Q: What chemical problem does the site on this Rap1a immunity protein domain-containing protein from Thalassospira sp. pose for an antibody Fv?

A: It mixes aromatic and aliphatic side chains with glutamates, across helices and loops. A binder has to cover the greasy parts without leaving charged groups buried and unpaired. All structures and binding changes discussed here come from computer prediction, with nothing measured in the lab.

Q: The target sequence is: MKRLLCTILLSLVVLPSANADTGNDLLSMCSDSRDEAQLYCVTYINGIVDGLSIVPNKTFCAPTGVDWRQVRDISIEYINGLPEFRHVLAAILVNSAMTEAFPCQN

The starting Fv is: VH: EVQLQQSGAELVRPGALVKLSCKASGFTFIAHSMHWVKQRPEQGLEWIGRIHTLLGMAIYDPKFQGKASITADTSSNTAYLQLSSLTSEDTAVYYCARAFFLSKRRIMDYWGQGTSVTVSS VL: DIQMTQSPASLSVSVGETVTITCRASENIDNYLAWYQQKQGKSPQLLVYAASNLADGVPSRFSGSGSGTQYSLKINSLQSEDFGNYYCQHDNYGSPFTFGGGTKLEIK

This is the structural model for those sequences.
Amino acid sequence: MKRLLCTILLSLVVLPSANADTGNDLLSMCSDSRDEAQLYCVTYINGIVDGLSIVPNKTFCAPTGVDWRQVRDISIEYINGLPEFRHVLAAILVNSAMTEAFPCQN
Amino acid sequence: EVQLQQSGAELVRPGALVKLSCKASGFTFIAHSMHWVKQRPEQGLEWIGRIHTLLGMAIYDPKFQGKASITADTSSNTAYLQLSSLTSEDTAVYYCARAFFLSKRRIMDYWGQGTSVTVSS
Amino acid sequence: DIQMTQSPASLSVSVGETVTITCRASENIDNYLAWYQQKQGKSPQLLVYAASNLADGVPSRFSGSGSGTQYSLKINSLQSEDFGNYYCQHDNYGSPFTFGGGTKLEIK
Repeated sequence: MKRLLCTILLSLVVLPSANADTGNDLLSMCSDSRDEAQLYCVTYINGIVDGLSIVPNKTFCAPTGVDWRQVRDISIEYINGLPEFRHVLAAILVNSAMTEAFPCQN
Repeated sequence: EVQLQQSGAELVRPGALVKLSCKASGFTFIAHSMHWVKQRPEQGLEWIGRIHTLLGMAIYDPKFQGKASITADTSSNTAYLQLSSLTSEDTAVYYCARAFFLSKRRIMDYWGQGTSVTVSS
Repeated sequence: DIQMTQSPASLSVSVGETVTITCRASENIDNYLAWYQQKQGKSPQLLVYAASNLADGVPSRFSGSGSGTQYSLKINSLQSEDFGNYYCQHDNYGSPFTFGGGTKLEIK
């Protein structure tokens, strides 16, 4: 009596790598005109800015009253203006944008 | 005050390598790009390239690909220009200049004093 | 690459005259143009950016104008300190910056 070996073919689903978004990815995400997509775009950018604002070696110092729309607009204008660097991580480009717009005084 | 202080004059032999420095003060170094410009004797200005000081990434004129290497050290607020395989065509004054990254503000608004490089046998 | 043609190559003029220097681009550059002055033995200095905006501290006798492919720098009532070399420059996204060939302004 031959035992039927049920060979489970585990299909290797090659999931795309979970990569941090690039400048290109951020611009694509923010290009959708729907209000939900724009809110998602802003939340992503503000998450980056909030995280960078609490590090000991922060490079930007935003004045009181700068709001999330202003942060979004500064970031998107910067990344649009530097097509040669759009492959760089979005967090790095957002940090550079905020640093140019609001450099810390020493 | 904004200052860009460049390293001193160089007299070097053909085939050698030289590294020029440009030390910045009076502004936030990582908020600006740093450019290098060549001027041969009695000639006009030639743009060599620029570096994004925070990213450490440089862009070059194709003429200087393989000739020039631009780097920046954010701990010392210093940009560098390295020139390799020197020939008499490399005899020039080399300027550093700062600019912003944003469009229409990527103009070179402050320039260093220049560094003279002379290549002779 | 965008070619920048600057003319004239030299001018011999007297103090008090009005001078115009031109710069022509090989294609539309959308006012992405700057003018620099270089006095004898000195570093270049910014005069005009975005075709028509004077840099801080530049005397009002200097003015920039133009659009598309043709741009001009005008110096009214030339002063003795204005003699030297003048360069136009196109800046561009991700591309090489391009200088004009220069204009030498000499005393007559």

Numbering runs sequentially along each chain, and residues without a VH or VL label are the target's. The first variant combines VH L55I and F101Y. VH Leu55 rests on Phe85, Val88 and Ile92, while VH Phe101 lies against Tyr78 and Leu82 and hydrogen-bonds to Glu100 through its backbone. What happens?

A: Predicted affinity rises, and this becomes the parent sequence. VH Ile55 keeps Phe85 and Val88, and VH Tyr101 keeps the phenylalanine's partners. These contacts do not explain the gain, and neither mutation can be credited alone.

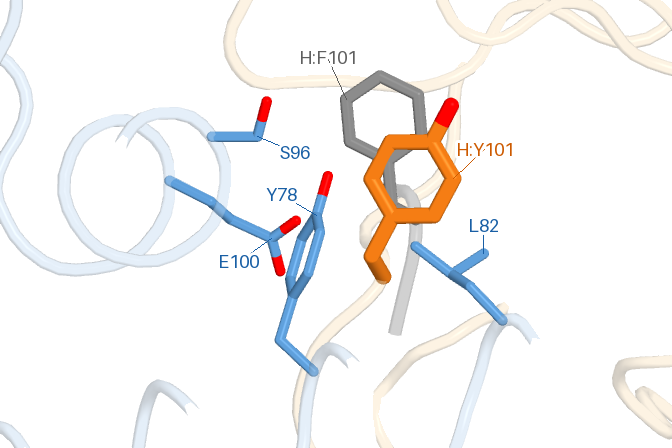
VH F101Y beside Tyr78, Leu82, Ser96 and Glu100, with the old side chain gray, the new one orange and target residues blue. Dashes in these pictures mark polar contacts in a single prediction; the text follows the consensus of the predictions, so the two can differ.

Q: VH Phe100 leans on the target's Glu100. What does F100W do?

A: Predicted affinity holds steady, so the phenylalanine stays. The larger ring meets the same glutamate and finds no new partner.

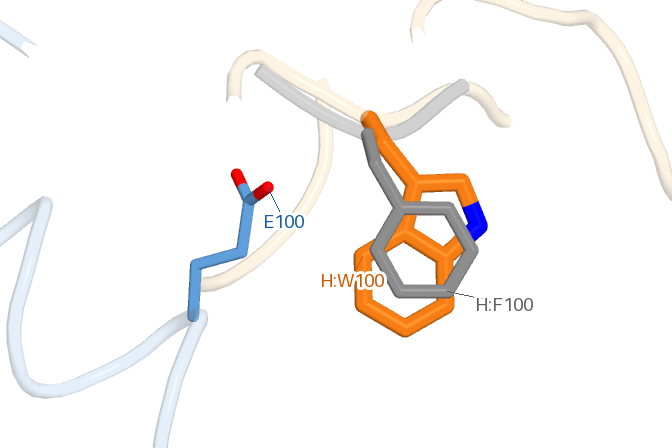
VH F100W beside the target's Glu100.

Q: And VL Y93M, where the tyrosine sits against Gly81?

A: There is little change in predicted affinity, and the parent sequence stands. Methionine reaches Asn80, Gly81 and Pro83, so a flexible chain seems an adequate substitute for the ring.

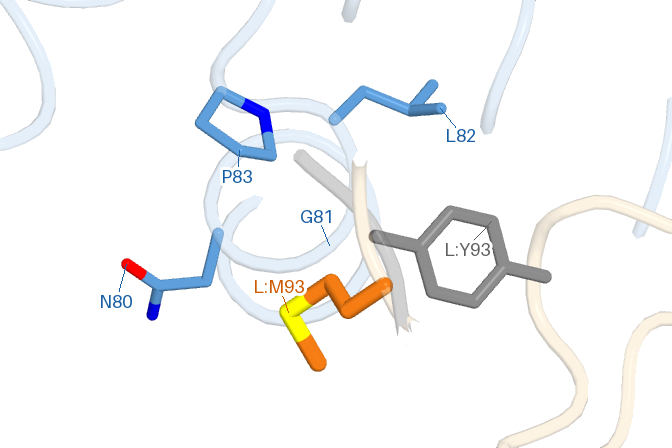
VL Y93M with Asn80, Gly81, Leu82 and Pro83.

Q: Next come VH R50V and I55W together. VH Arg50, salt-bridged to Glu84 at the start, now only grazes Leu82, and VH Ile55 covers Phe85 and Val88.

A: Predicted affinity falls sharply, and the variant is dropped. No reliable binding arrangement emerges. Tryptophan may crowd the hydrophobic patch, or Glu84 may need a positive charge nearby, but the paired mutations leave this open.

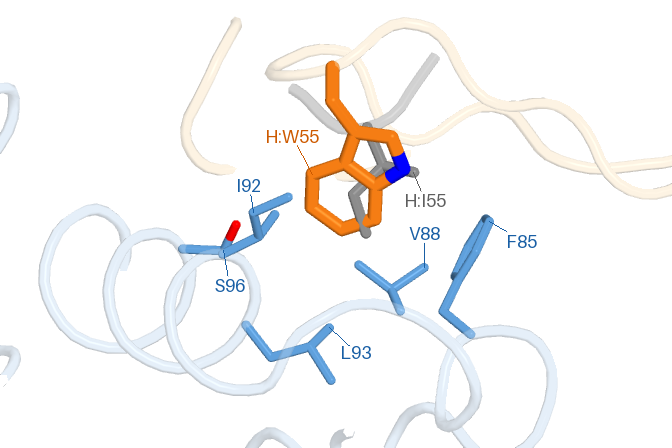
VH I55W with Phe85, Val88, Ile92, Leu93 and Ser96.

Q: What about VH L54Y with L102V? VH Leu54 touches Ser96. VH Leu102 contacts Ile74, Tyr78, Glu100 and Ala101, with a backbone hydrogen bond to Glu100.

A: Predicted affinity rises, and both enter the parent sequence. VH Tyr54 spreads over Ile92, Asn95 and Ser96, hydrogen-bonding to Asn95. VH Val102 keeps the backbone bond and lies against Glu77, Tyr78, Gly81 and Leu82, while VH Ser103 gains hydrogen bonds to Glu100. The added polar pairing plausibly helps, though each mutation's share is unknown.

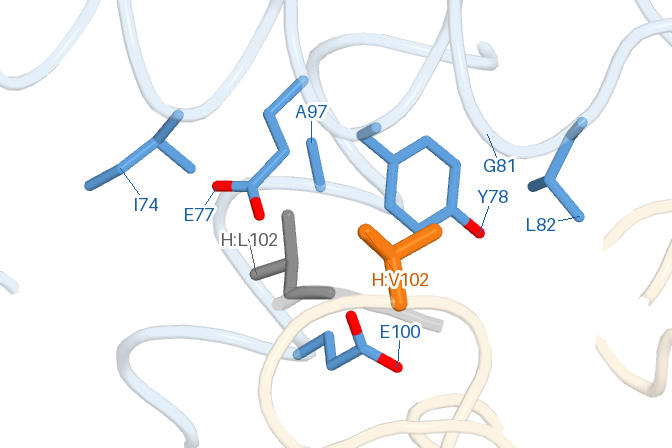
VH L102V with Ile74, Glu77, Tyr78, Gly81, Leu82, Ala97 and Glu100.

Q: VL Ser95 has no consistent contact with the target. How does S95T fare?

A: Predicted affinity is essentially unchanged, probably because threonine does not engage the target either. Serine stays.

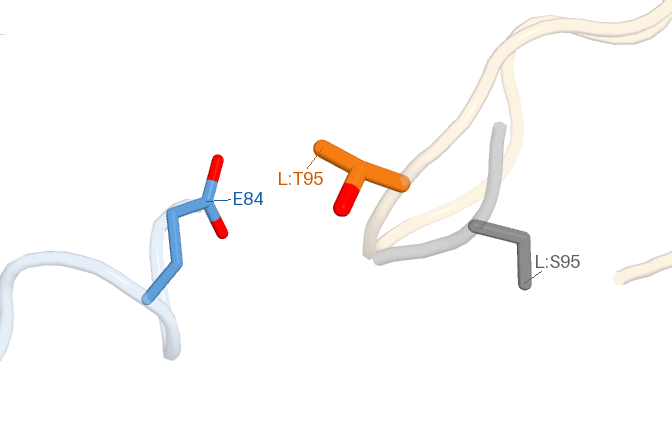
VL S95T near Glu84.

Q: Now VH H52E with VL Y93R. The histidine hydrogen-bonds to Tyr78 and touches Phe85, and the tyrosine rests on Gly81 and Pro83.

A: The pair makes predicted affinity fall steeply and is discarded. The modelled complex is too uncertain to show contacts. Both mutations put charges against largely nonpolar surface, where shedding water could be costly, and either could be responsible.

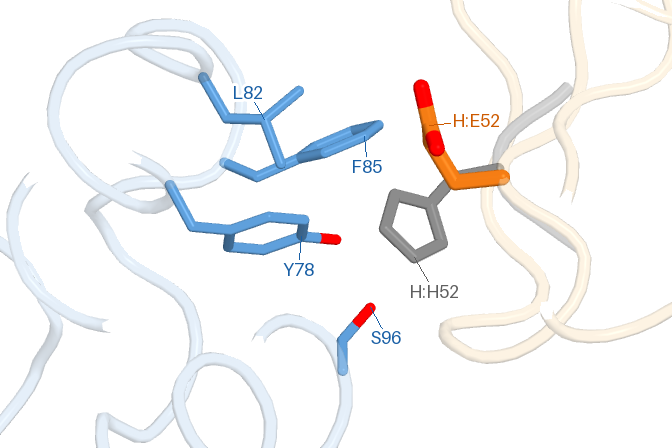
VH H52E with Tyr78, Leu82, Phe85 and Ser96.

Q: What does VH F100W do in the current parent sequence, where the phenylalanine still leans on Glu100?

A: This time predicted affinity rises, and tryptophan is kept. It still touches only Glu100, while VH Tyr54 loses Ser96, so the contacts offer no clear explanation. The intervening mutations, including nearby VH L102V, may have changed how the ring sits.

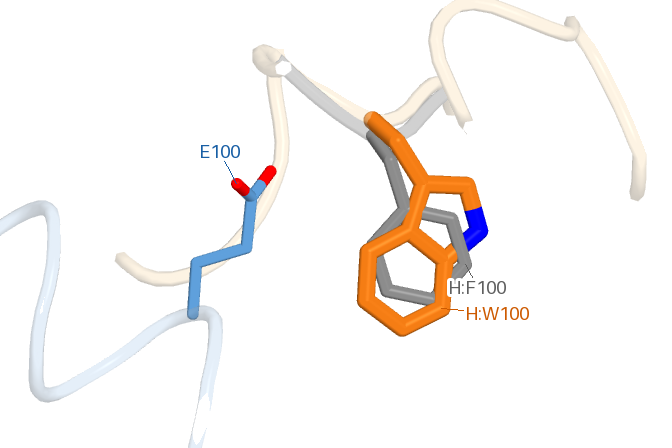
VH F100W next to the target's Glu100.

Q: And VL Y93M in this background, with the tyrosine just brushing Gly81?

A: Predicted affinity again stays level, and tyrosine remains. Methionine settles on Gly81 and Pro83, apparently with no net advantage.

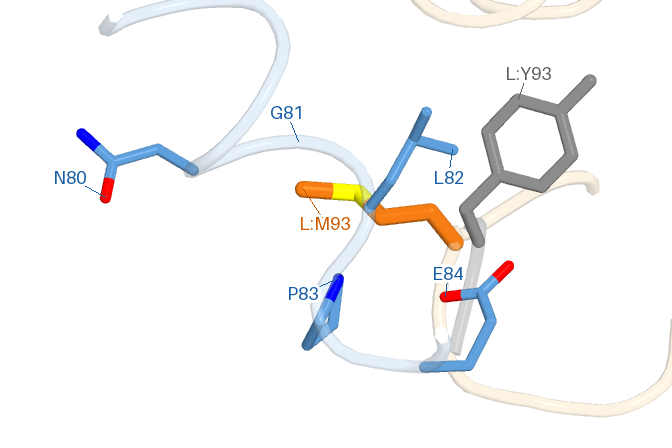
VL Y93M with Asn80, Gly81, Leu82, Pro83 and Glu84.

Q: VH Lys104 makes no lasting contact with the target. What comes of K104S?

A: No real shift in predicted affinity, so lysine stays. Serine only skims Glu77, which suggests a peripheral position.

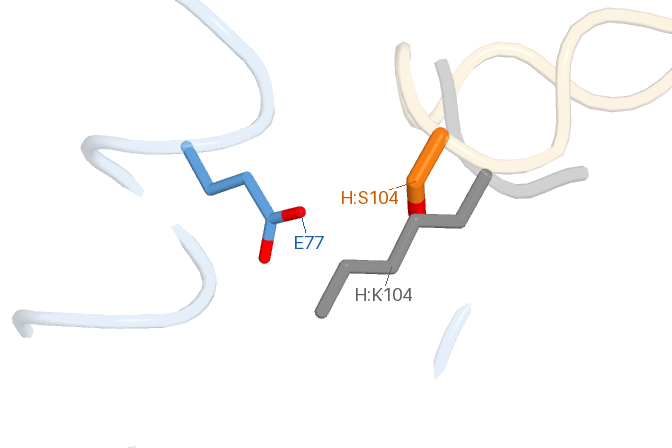
VH K104S near Glu77.

Q: Consider VH H52D with Y101F. The histidine bonds to Tyr78 and touches Phe85. The tyrosine contacts Tyr78, Leu82 and Glu100, with its backbone bonded to that glutamate.

A: Predicted affinity falls a long way, and neither is kept. VH Asp52 retains Phe85 but lacks the bond to Tyr78, VH Phe101 loses Leu82, and VH Ile55 slips off Val88. Phenylalanine was present in the starting design, and both variants with an acid at VH 52 fare badly, so aspartate is the likelier cause, though it is not isolated.

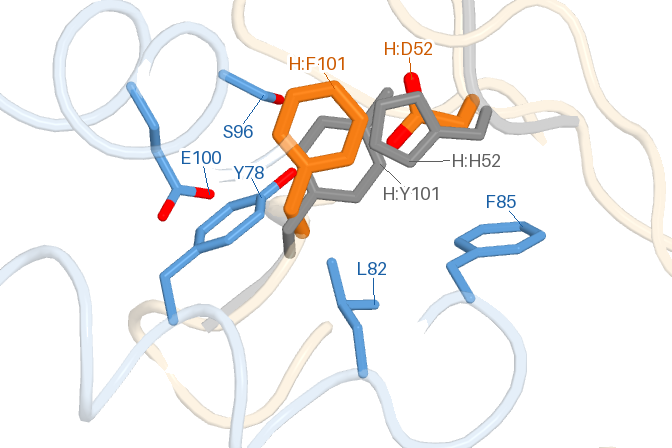
VH H52D and Y101F with Tyr78, Leu82, Phe85, Ser96 and Glu100.

Q: VL Gly94 hardly reaches Glu84. What follows from G94I?

A: A rise in predicted affinity makes this the parent sequence. Isoleucine lies against Pro83 and Glu84, probably filling space that glycine left empty. Elsewhere, VH Met57 gains His87, VH Ile59 gains Phe85, and VH Thr28 hydrogen-bonds to the backbone of Cys104.

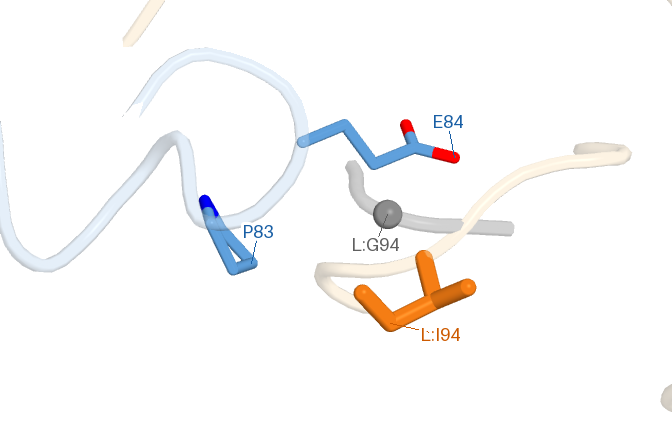
VL G94I with Pro83 and Glu84.

Q: With VL Tyr93 resting on Gly81 and Pro83, what does Y93S do?

A: Predicted affinity falls, so tyrosine is retained. Serine makes only glancing contact with Gly81, Pro83 and Glu84, and seems too short to cover this surface. VH Thr28 also loses its bond to Cys104.

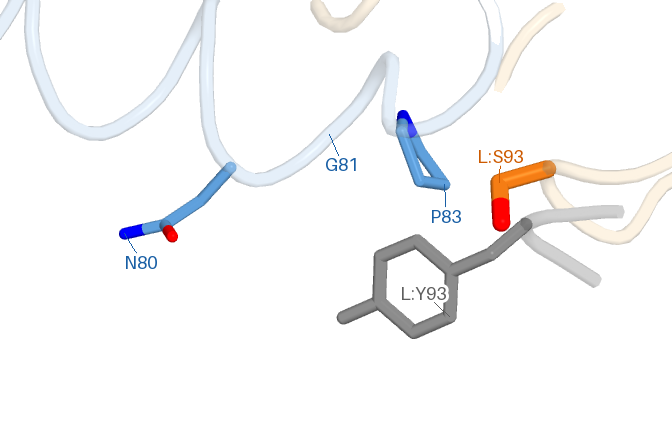
VL Y93S with Asn80, Gly81 and Pro83.

Q: VL Ser95 now hydrogen-bonds to Glu84 through both backbone and side chain. What about S95H?

A: Predicted affinity falls heavily, and serine stays. Histidine has no stable contact with the target, and VL Ile94 loses Pro83. The ring probably cannot fit where a small hydroxyl pairs with the glutamate.

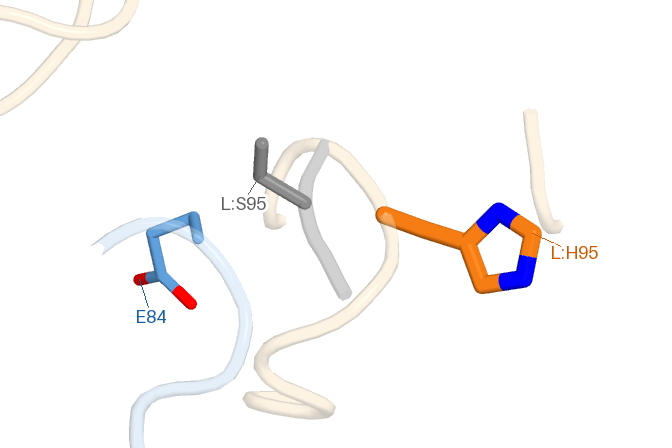
VL S95H near Glu84.

Q: Take VH R106V with VL Y93N. The arginine hydrogen-bonds to the backbone of Gly81, and the tyrosine covers Gly81 and Pro83.

A: Predicted affinity barely moves, and the parent sequence is unchanged. Valine makes no regular contact, while asparagine keeps both of the tyrosine's partners. The arginine's bond looks dispensable, unless the two effects offset each other.

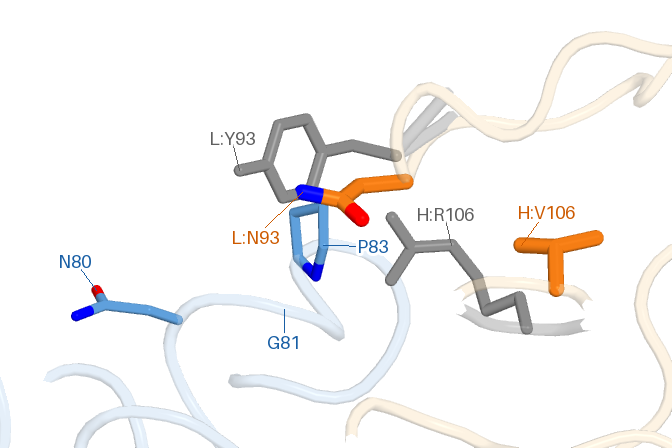
VL Y93N and VH R106V with Asn80, Gly81 and Pro83.

Q: VH Tyr101 sits against Tyr78, Leu82 and Glu100, its backbone bonded to the last of these. How does Y101R fare?

A: Here predicted affinity falls, and tyrosine is kept. Arginine preserves the backbone bond and hydrogen-bonds to Tyr78 and Ser96, but gives up the ring's packing. The new bonds apparently do not repay that loss and the cost of burying a charge.

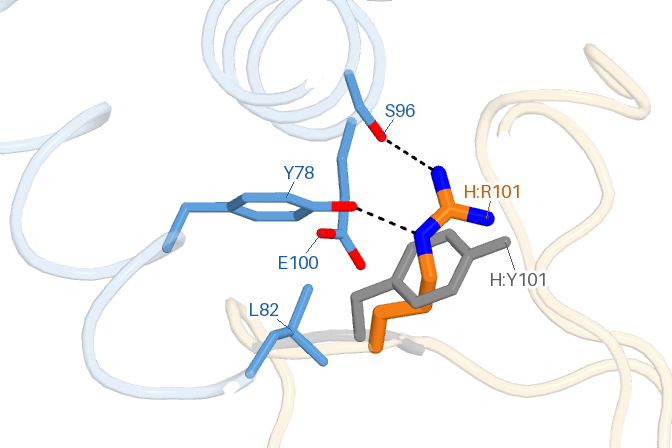
VH Y101R with Tyr78, Leu82, Ser96 and Glu100.

Q: Which design is best overall?

A: The one carrying VH L54Y, L55I, F100W, F101Y and L102V with VL G94I. Its predicted affinity is far above the start's, and its interface is modelled with confidence.

Its sequence is: VH: EVQLQQSGAELVRPGALVKLSCKASGFTFIAHSMHWVKQRPEQGLEWIGRIHTYIGMAIYDPKFQGKASITADTSSNTAYLQLSSLTSEDTAVYYCARAWYVSKRRIMDYWGQGTSVTVSS VL: DIQMTQSPASLSVSVGETVTITCRASENIDNYLAWYQQKQGKSPQLLVYAASNLADGVPSRFSGSGSGTQYSLKINSLQSEDFGNYYCQHDNYISPFTFGGGTKLEIK

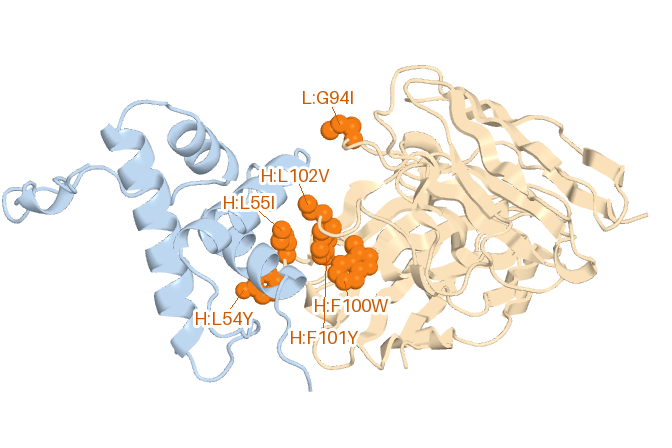
The final complex, with the target pale blue, the binder pale orange and side chains that differ from the start as orange spheres.

Q: What does this target want from a binder?

A: The predictions favor an aromatic ring at VH 101 against Tyr78 and Leu82, and histidine at VH 52 bonding to Tyr78. Glu100 is met by tryptophan at VH 100 and hydrogen bonds from VH 101 to 103. Hydrophobic side chains at VH 55, 57 and 59 cover the patch around Phe85, while VH Tyr54 reaches Ile92 and Asn95.

Around Pro83 and Glu84, they favor isoleucine at VL 94, a small hydroxyl side chain at VL 95 and something larger than serine at VL 93, with VH Arg50 supplying a salt bridge to Glu84.

They disfavor arginine at VH 101 and histidine at VL 95. Acids at VH 52, arginine at VL 93, valine at VH 50 and tryptophan at VH 55 also look risky, though each appears only alongside another mutation.